The target was a bacterial PhnB-like domain-containing protein.

Target sequence: MSFIPYLYFNGTCREAFAFYEKVVGAKTLAMMPHTGTPAEEQVPPEWREKIIHACMEVNGQRLMAGDVPPGQGSTEMQGFSVLMEYPTVEEATRVFNGLSEGGTIRMPIAPTFWAKAFGMLVDRYGVPWMISGPYAEDC

Starting minibinder: GFELRVDTPEMYLSVRLTLVRKITEVRYDWIATIEFRDKKGNLRTKDVELLDMTEDMAKAAAAIPFQFLKQAMMQ

Predicted starting complex, target first:
């Protein structure tokens, strides 16, 4: 039994996963488009290459996603964040900076009382992240 | 192997899992072969890679296309 987040993008799922492969070392496990499935007949032609189901993995943890077709509701991501923890300040800072490119920084990465590095951002695809380095030694 | 299918006069969809290679004792690479009849009556086939998945994960992924089956044709 495990929790697996399922994210809804507005047509950018494939691009977002490629971005995460580069920045966080994600491995794409599945990328299933509408084309070649019954879903292709339910969307406009320009949506057919968009994703009905995708899965990525980072260090044994899975995240799933897909694209919501036009007119089927909001894909605005709010009320949660995806937390990634890294063993060094250097790696946490590198990942934070990479994910924040083209996005919005909510809290710049810096030491806190509980972590040697911590920051919050919304990436270019609208995903809200928290990135943490190692825990502070005397907490 | 594992296969899910719907085969009626109104709709046809089959998703078959093929084990490709062993990654660990419980994780494998799979191919999901999706076959459906489009609304023009043509059979369509597509393979989708399912990488580094347990059998249960692969089965769950194989079921996804069935969420998009439409009801029988309107009368």
């Amino acid at each position: 039994m495990s929790f697996i987040p399922y994210l809804y993008f507005n047509g950018t799922c494939r691009e977002a996963f490629a971005f995460y492969e580069k920045v966080v070392g994600a491995k794409t496990l599945a990328m299933m488009p509408h084309t070649g499935t019954p879903a292709e007949e339910q969307v406009p032609p320009e949506w057919r290459e968009k994703i009905i189901h995708a899965c990525m993995e980072v260090n044994g943890q899975r995240l799933m996603a897909g694209d919501v077709p036009p007119g089927q509701g909001s894909t605005e991501m709010q009320g949660f964040s995806v937390l990634m923890e890294y063993p060094t300040v250097e790696e946490a800072t590198r990942v934070f900076n990479g994910l924040s490119e083209g996005g919005t920084i909510r809290m710049p990465i810096a030491p806190t009382f509980w972590a040697k590095a911590f920051g919050m951002l919304v990436d270019r695809y609208g995903v809200p992240w928290m990135i943490s380095g190692p825990y502070a030694e005397d907490c | 192997g594992f296969e899910l299918r719907v085969d009626t006069p109104e709709m046809y969809l089959s998703v078959r899992l093929t084990l490709v290679r062993k990654i660990t004792e419980v994780r494998y690479d799979w191919i999901a072969t999706i076959e459906f009849r489009d609304k023009k009556g043509n059979l369509r086939t597509k393979d989708v890679e399912l990488l580094d998945m347990t059998e249960d994960m692969a089965k769950a992924a194989a079921a996804i296309p069935f969420q998009f089956l439409k009801q029988a044709m309107m009368q």

Every structure and outcome described here reflects how a structure prediction model saw the interface, and none was measured in a laboratory.

The first mutant, Leu69Tyr in the binder's helix, ranked lower than the starting design, which remained the reference, the best design so far. Leucine had rested against target Pro38, and tyrosine did the same. The larger aromatic side chain gained no new partner, but the contacts did not show why it fared worse.

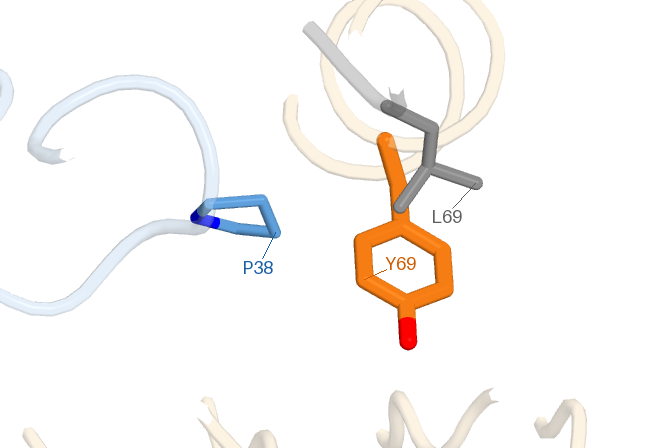
Leu69Tyr beside target Pro38, with the old side chain in gray, the new one in orange and the target in blue. Each close-up shows one of several predicted models, with close polar atoms joined by dashes; the text counts only contacts that most of the models share.

Phe68Leu, one position earlier in the helix, improved predicted binding and became the reference. Phenylalanine had touched target Ala39, Gln42 and Ile52, with a backbone hydrogen bond to Gln42, whereas leucine kept only Ile52. The pose shifted: binder Lys46 gained a hydrogen bond to the backbone of target Thr35 and contact with Thr37, and binder Pro65 reached target His53. Binder Asp38 left the like charge of target Glu41, although binder Lys39 lost its backbone hydrogen bond to that residue and binder Leu13 eased away from target Pro38. The smaller side chain may have let the whole binder settle more favorably.

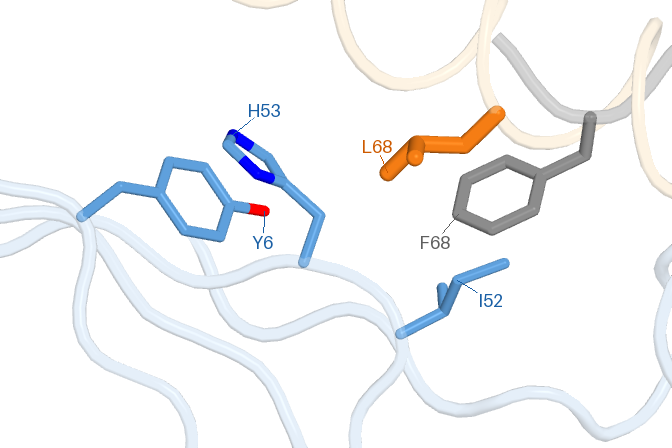
Phe68Leu with target Tyr6, Ile52 and His53, the old binder superimposed on the new pose.

With Ile64Gln, also in the helix, predicted binding was greatly reduced. Isoleucine had lain against target His53 and Met64, and the mutant could not be placed on the target with confidence. A polar amide was probably a poor substitute for a branched hydrocarbon on this patch.

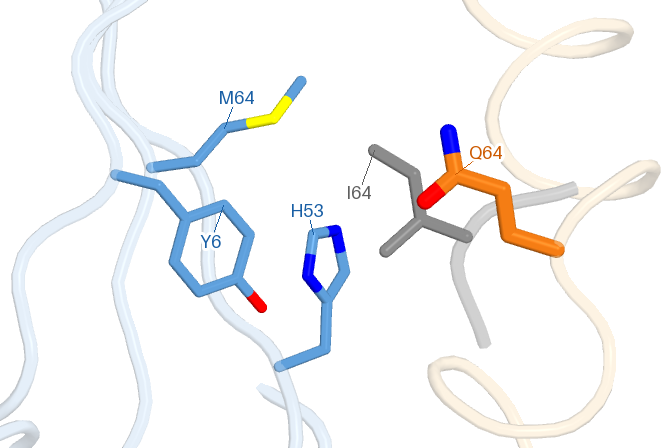
Ile64Gln overlaid on the earlier design's pose, with target Tyr6, His53 and Met64.

The predicted effect of Phe36Trp, in the binder's third strand, was negative. Either ring covered target Gly36, Thr37 and Pro38, but with tryptophan, binder Lys46 no longer packed against target Thr35, nor binder Leu69 against target Thr37. The bulkier indole seemed to disturb its neighbors while adding no partner of its own.

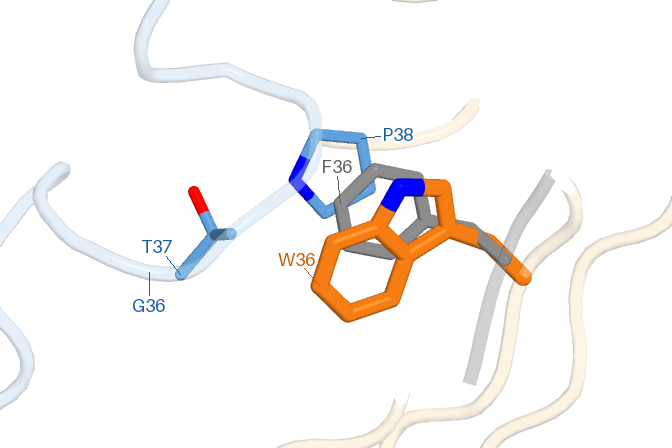
Phe36Trp against target Gly36, Thr37 and Pro38.

Leu68Arg ranked far lower than the reference. Leucine had made a hydrophobic contact with target Ile52, and with arginine the model found no reliable arrangement of the complex. Both phenylalanine and leucine had been accommodated at this helix position, which suggested that a long, charged side chain was ill suited to it.

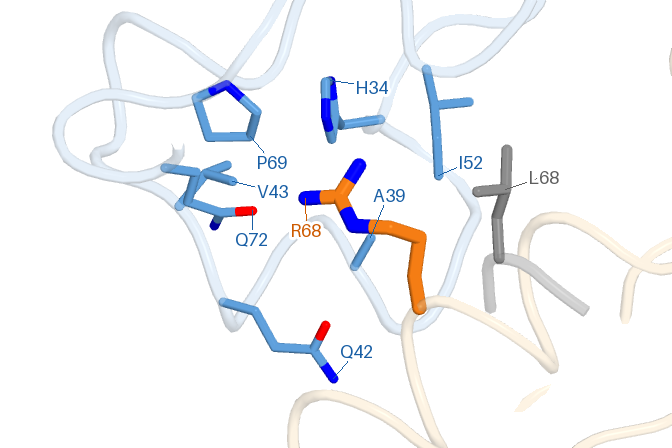
Leu68Arg among target His34, Ala39, Gln42, Val43, Ile52, Pro69 and Gln72.

In the binder's second strand, Leu13Ala sharply reduced predicted binding. Leucine had only grazed target Pro38, yet the alanine mutant had no dependable pose. So marginal a contact did not explain the loss. The leucine may instead have supported the binder's own fold, as large nonpolar residues on a sheet often do.

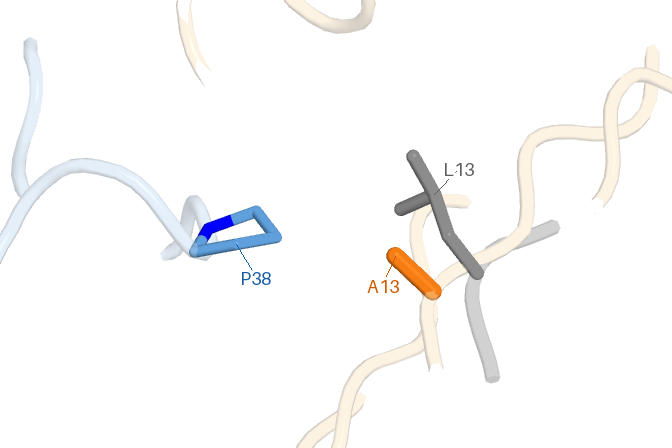
Leu13Ala near target Pro38.

Ile64Ser had a strongly negative predicted effect. Where isoleucine had met target His53 and Met64, serine offered little nonpolar surface, and the binder's placement again became uncertain. Polar residues of quite different lengths had now fared badly here, pointing to a need for hydrophobic packing.

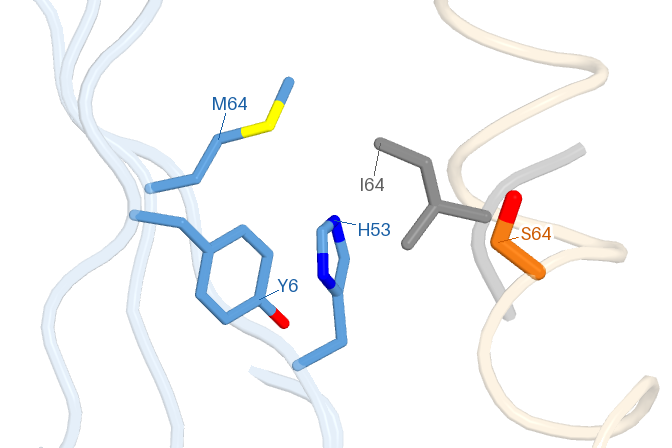
Ile64Ser with target Tyr6, His53 and Met64.

The loop mutant Arg27Thr ranked lower. Arginine had formed a salt bridge with target Glu57, while the short, neutral threonine made no consistent contact with the target. Binder Lys46 picked up target Pro33, and binder Asp52 was no longer close to the like charge of Glu57, but these changes apparently did not make up for the missing ion pair.

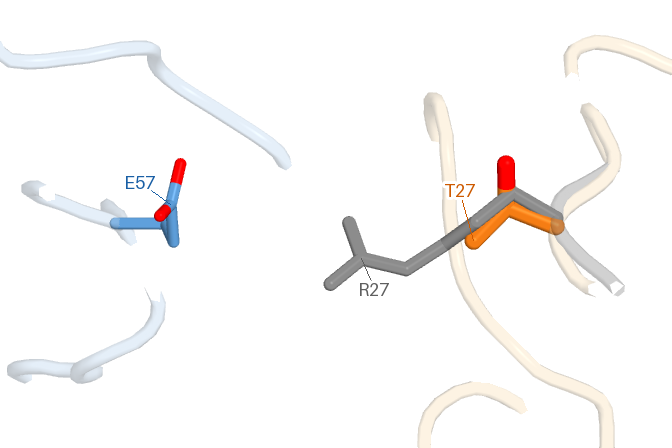
Arg27Thr beside target Glu57.

Predicted binding was reduced by Leu50Glu, in the binder's fourth strand. Leucine had lightly brushed target Leu29 and Ala30, and glutamate retained only the glancing contact with Leu29. So small a difference offered little explanation, though a carboxylate without a charged partner may have been costly beside these nonpolar residues.

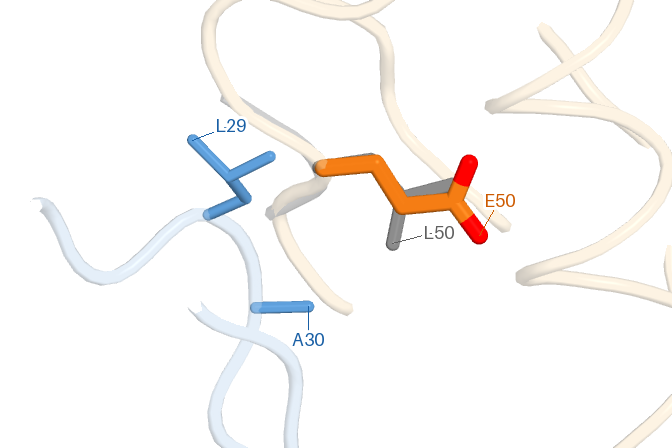
Leu50Glu alongside target Leu29 and Ala30.

Arg27Glu, a charge reversal in the binder's loop, also ranked below the reference. The salt bridge to target Glu57 gave way to a close approach of negative charges, although binder Asp52 again ceased to sit near Glu57. Together with the threonine mutant, this suggested that the positive charge was what made arginine useful.

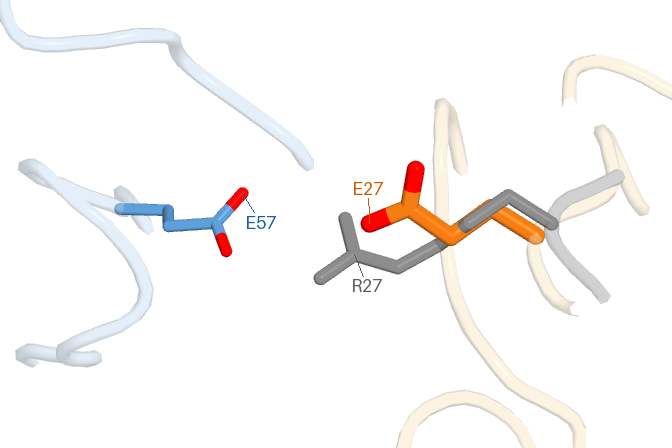
Arg27Glu beside target Glu57.

Back in the helix, Leu69Lys brought a large reduction in predicted binding. In the reference, leucine nestled among target Met32, Thr37, Pro38 and Ala39, but the lysine mutant could not be positioned reliably. Burying a charge on this mostly nonpolar surface was probably unfavorable. As tyrosine had also ranked lower, in the starting design, the site appeared to prefer a moderately sized aliphatic residue.

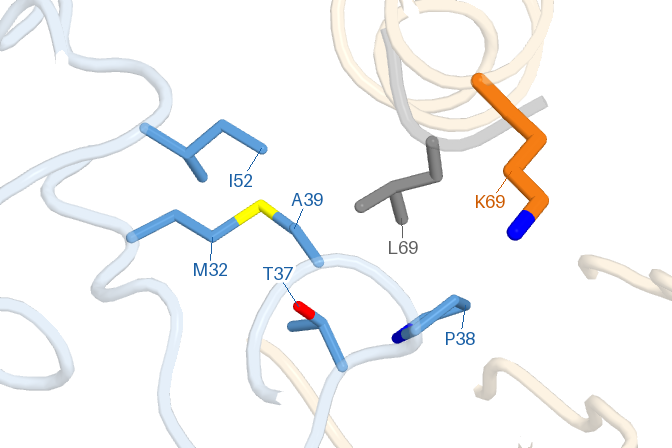
Leu69Lys overlaid on the earlier design's pose, with target Met32, Thr37, Pro38, Ala39 and Ile52.

The helix mutant Ala60Glu ranked higher and became the reference, carrying Phe68Leu with it. Alanine had made no persistent contact with the target, whereas glutamate reached target Arg62 and formed a salt bridge. With no contact changes seen elsewhere, this pairing of opposite charges was the likely source of the gain.

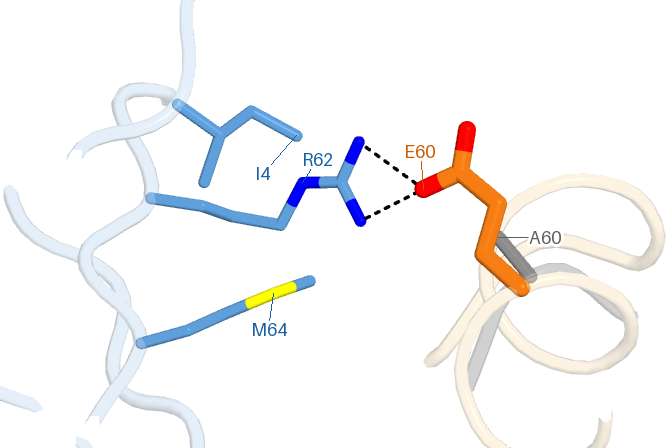
Ala60Glu with target Ile4, Arg62 and Met64.

Phe36Trp, repeated on this new reference, again reduced predicted binding. Tryptophan still lay over target Gly36, Thr37 and Pro38, and the same packing was lost, between binder Lys46 and target Thr35 and between binder Leu69 and target Thr37. The added salt bridge had apparently done nothing to make the larger ring more acceptable.

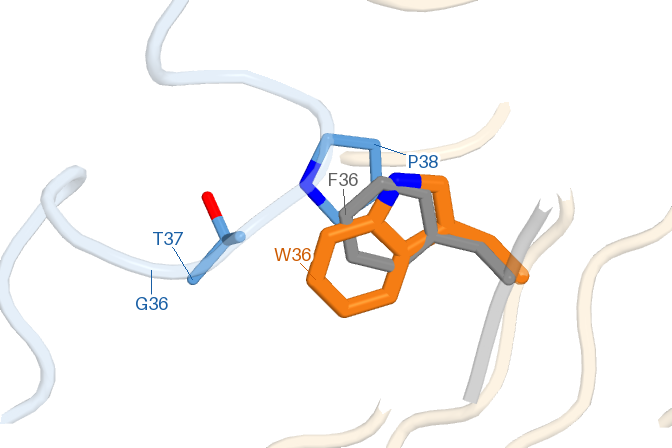
Phe36Trp in the binder carrying Glu60, with target Gly36, Thr37 and Pro38.

For Asp52Pro, in the fourth strand, the predicted effect was negative. Aspartate had formed a salt bridge with target Lys27, despite lying near the like charge of target Glu57. Proline lost both interactions and merely skimmed target Leu29. The attraction may have outweighed the repulsion, and proline may also have strained the strand just where binder Leu51 hydrogen-bonded to the target's backbone.

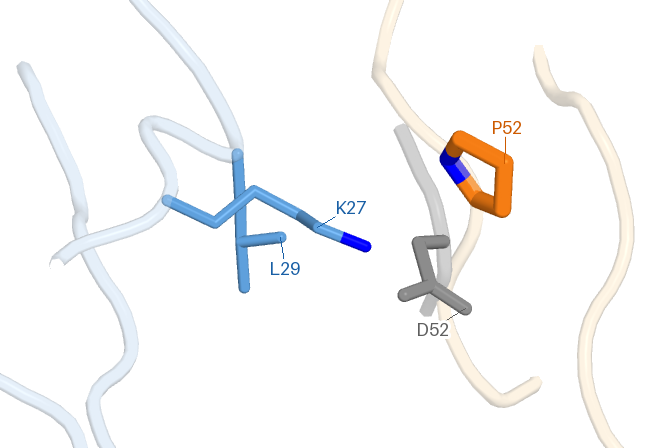
Asp52Pro near target Lys27 and Leu29.

Ile64Thr ranked lower than the reference, though without the steep drop seen for glutamine and serine. Threonine preserved the contact with target His53 but lost that with target Met64. Being branched like isoleucine, it may have retained some of the packing while being too short and polar to supply all of it.

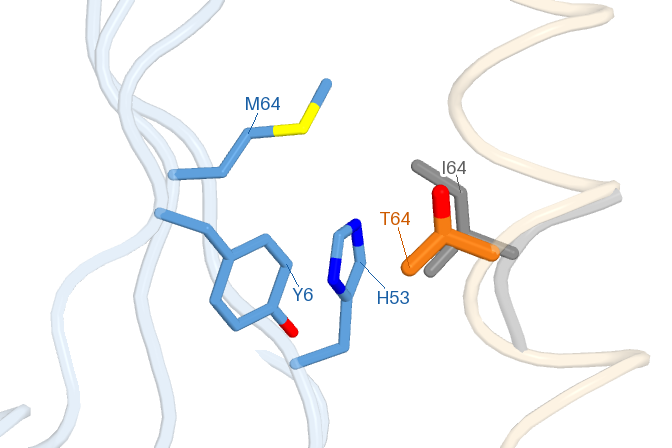
Ile64Thr with target Tyr6, His53 and Met64.

At the adjacent helix position, Pro65Met improved predicted binding and was kept. Proline had touched target Met32 and His53. Methionine touched only Met32, while binder Leu68 took up a contact with His53. A flexible nonpolar side chain may have fitted Met32 better, and restoring a backbone NH may have helped the helix, but this mutant could not separate those effects.

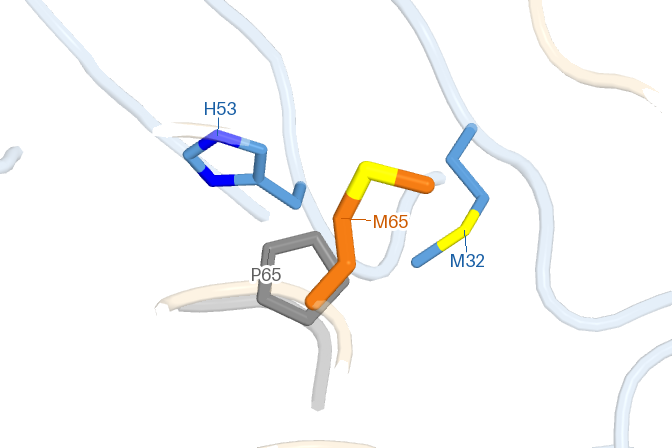
Pro65Met with target Met32 and His53.

The best design of the series thus combined Phe68Leu, Ala60Glu and Pro65Met. It ranked far higher than the starting design, and its interface was predicted with confidence.

Final minibinder: GFELRVDTPEMYLSVRLTLVRKITEVRYDWIATIEFRDKKGNLRTKDVELLDMTEDMAKEAAAIMFQLLKQAMMQ

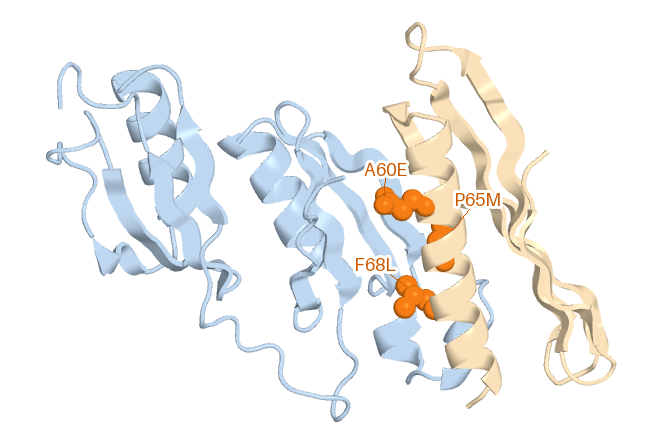
The whole final complex, with the target in pale blue, the binder in pale orange and the side chains changed by Ala60Glu, Pro65Met and Phe68Leu as orange spheres.

Against this target, the predictions favored a binder helix with a nonpolar face: Ile64 on target His53 and Met64, Met65 on target Met32, Leu68 on target Ile52 and His53, and Leu69 on target Met32, Thr37 and Pro38. From the binder's sheet, Phe36 covered target Gly36 to Pro38, Lys46 hydrogen-bonded to the backbone of target Thr35, and Leu51 paired backbone to backbone with target Leu29, although Lys46 and Leu51 were never varied. Around this packing, the predictions favored complementary charges, with binder Arg27, Asp52 and Glu60 meeting target Glu57, Lys27 and Arg62, respectively.

The predictions weighed most heavily against glutamine or serine at binder position 64, a positive charge at 68 or 69, and trimming Leu13 to alanine. They also disfavored threonine at 64, tryptophan at 36, the aromatic rings tried at 68 and 69, glutamate at 50, proline at 52 and loss of the positive charge at 27. Overall, they preferred medium-sized hydrophobic side chains along the helix face, with charges placed where the target offered an opposite one.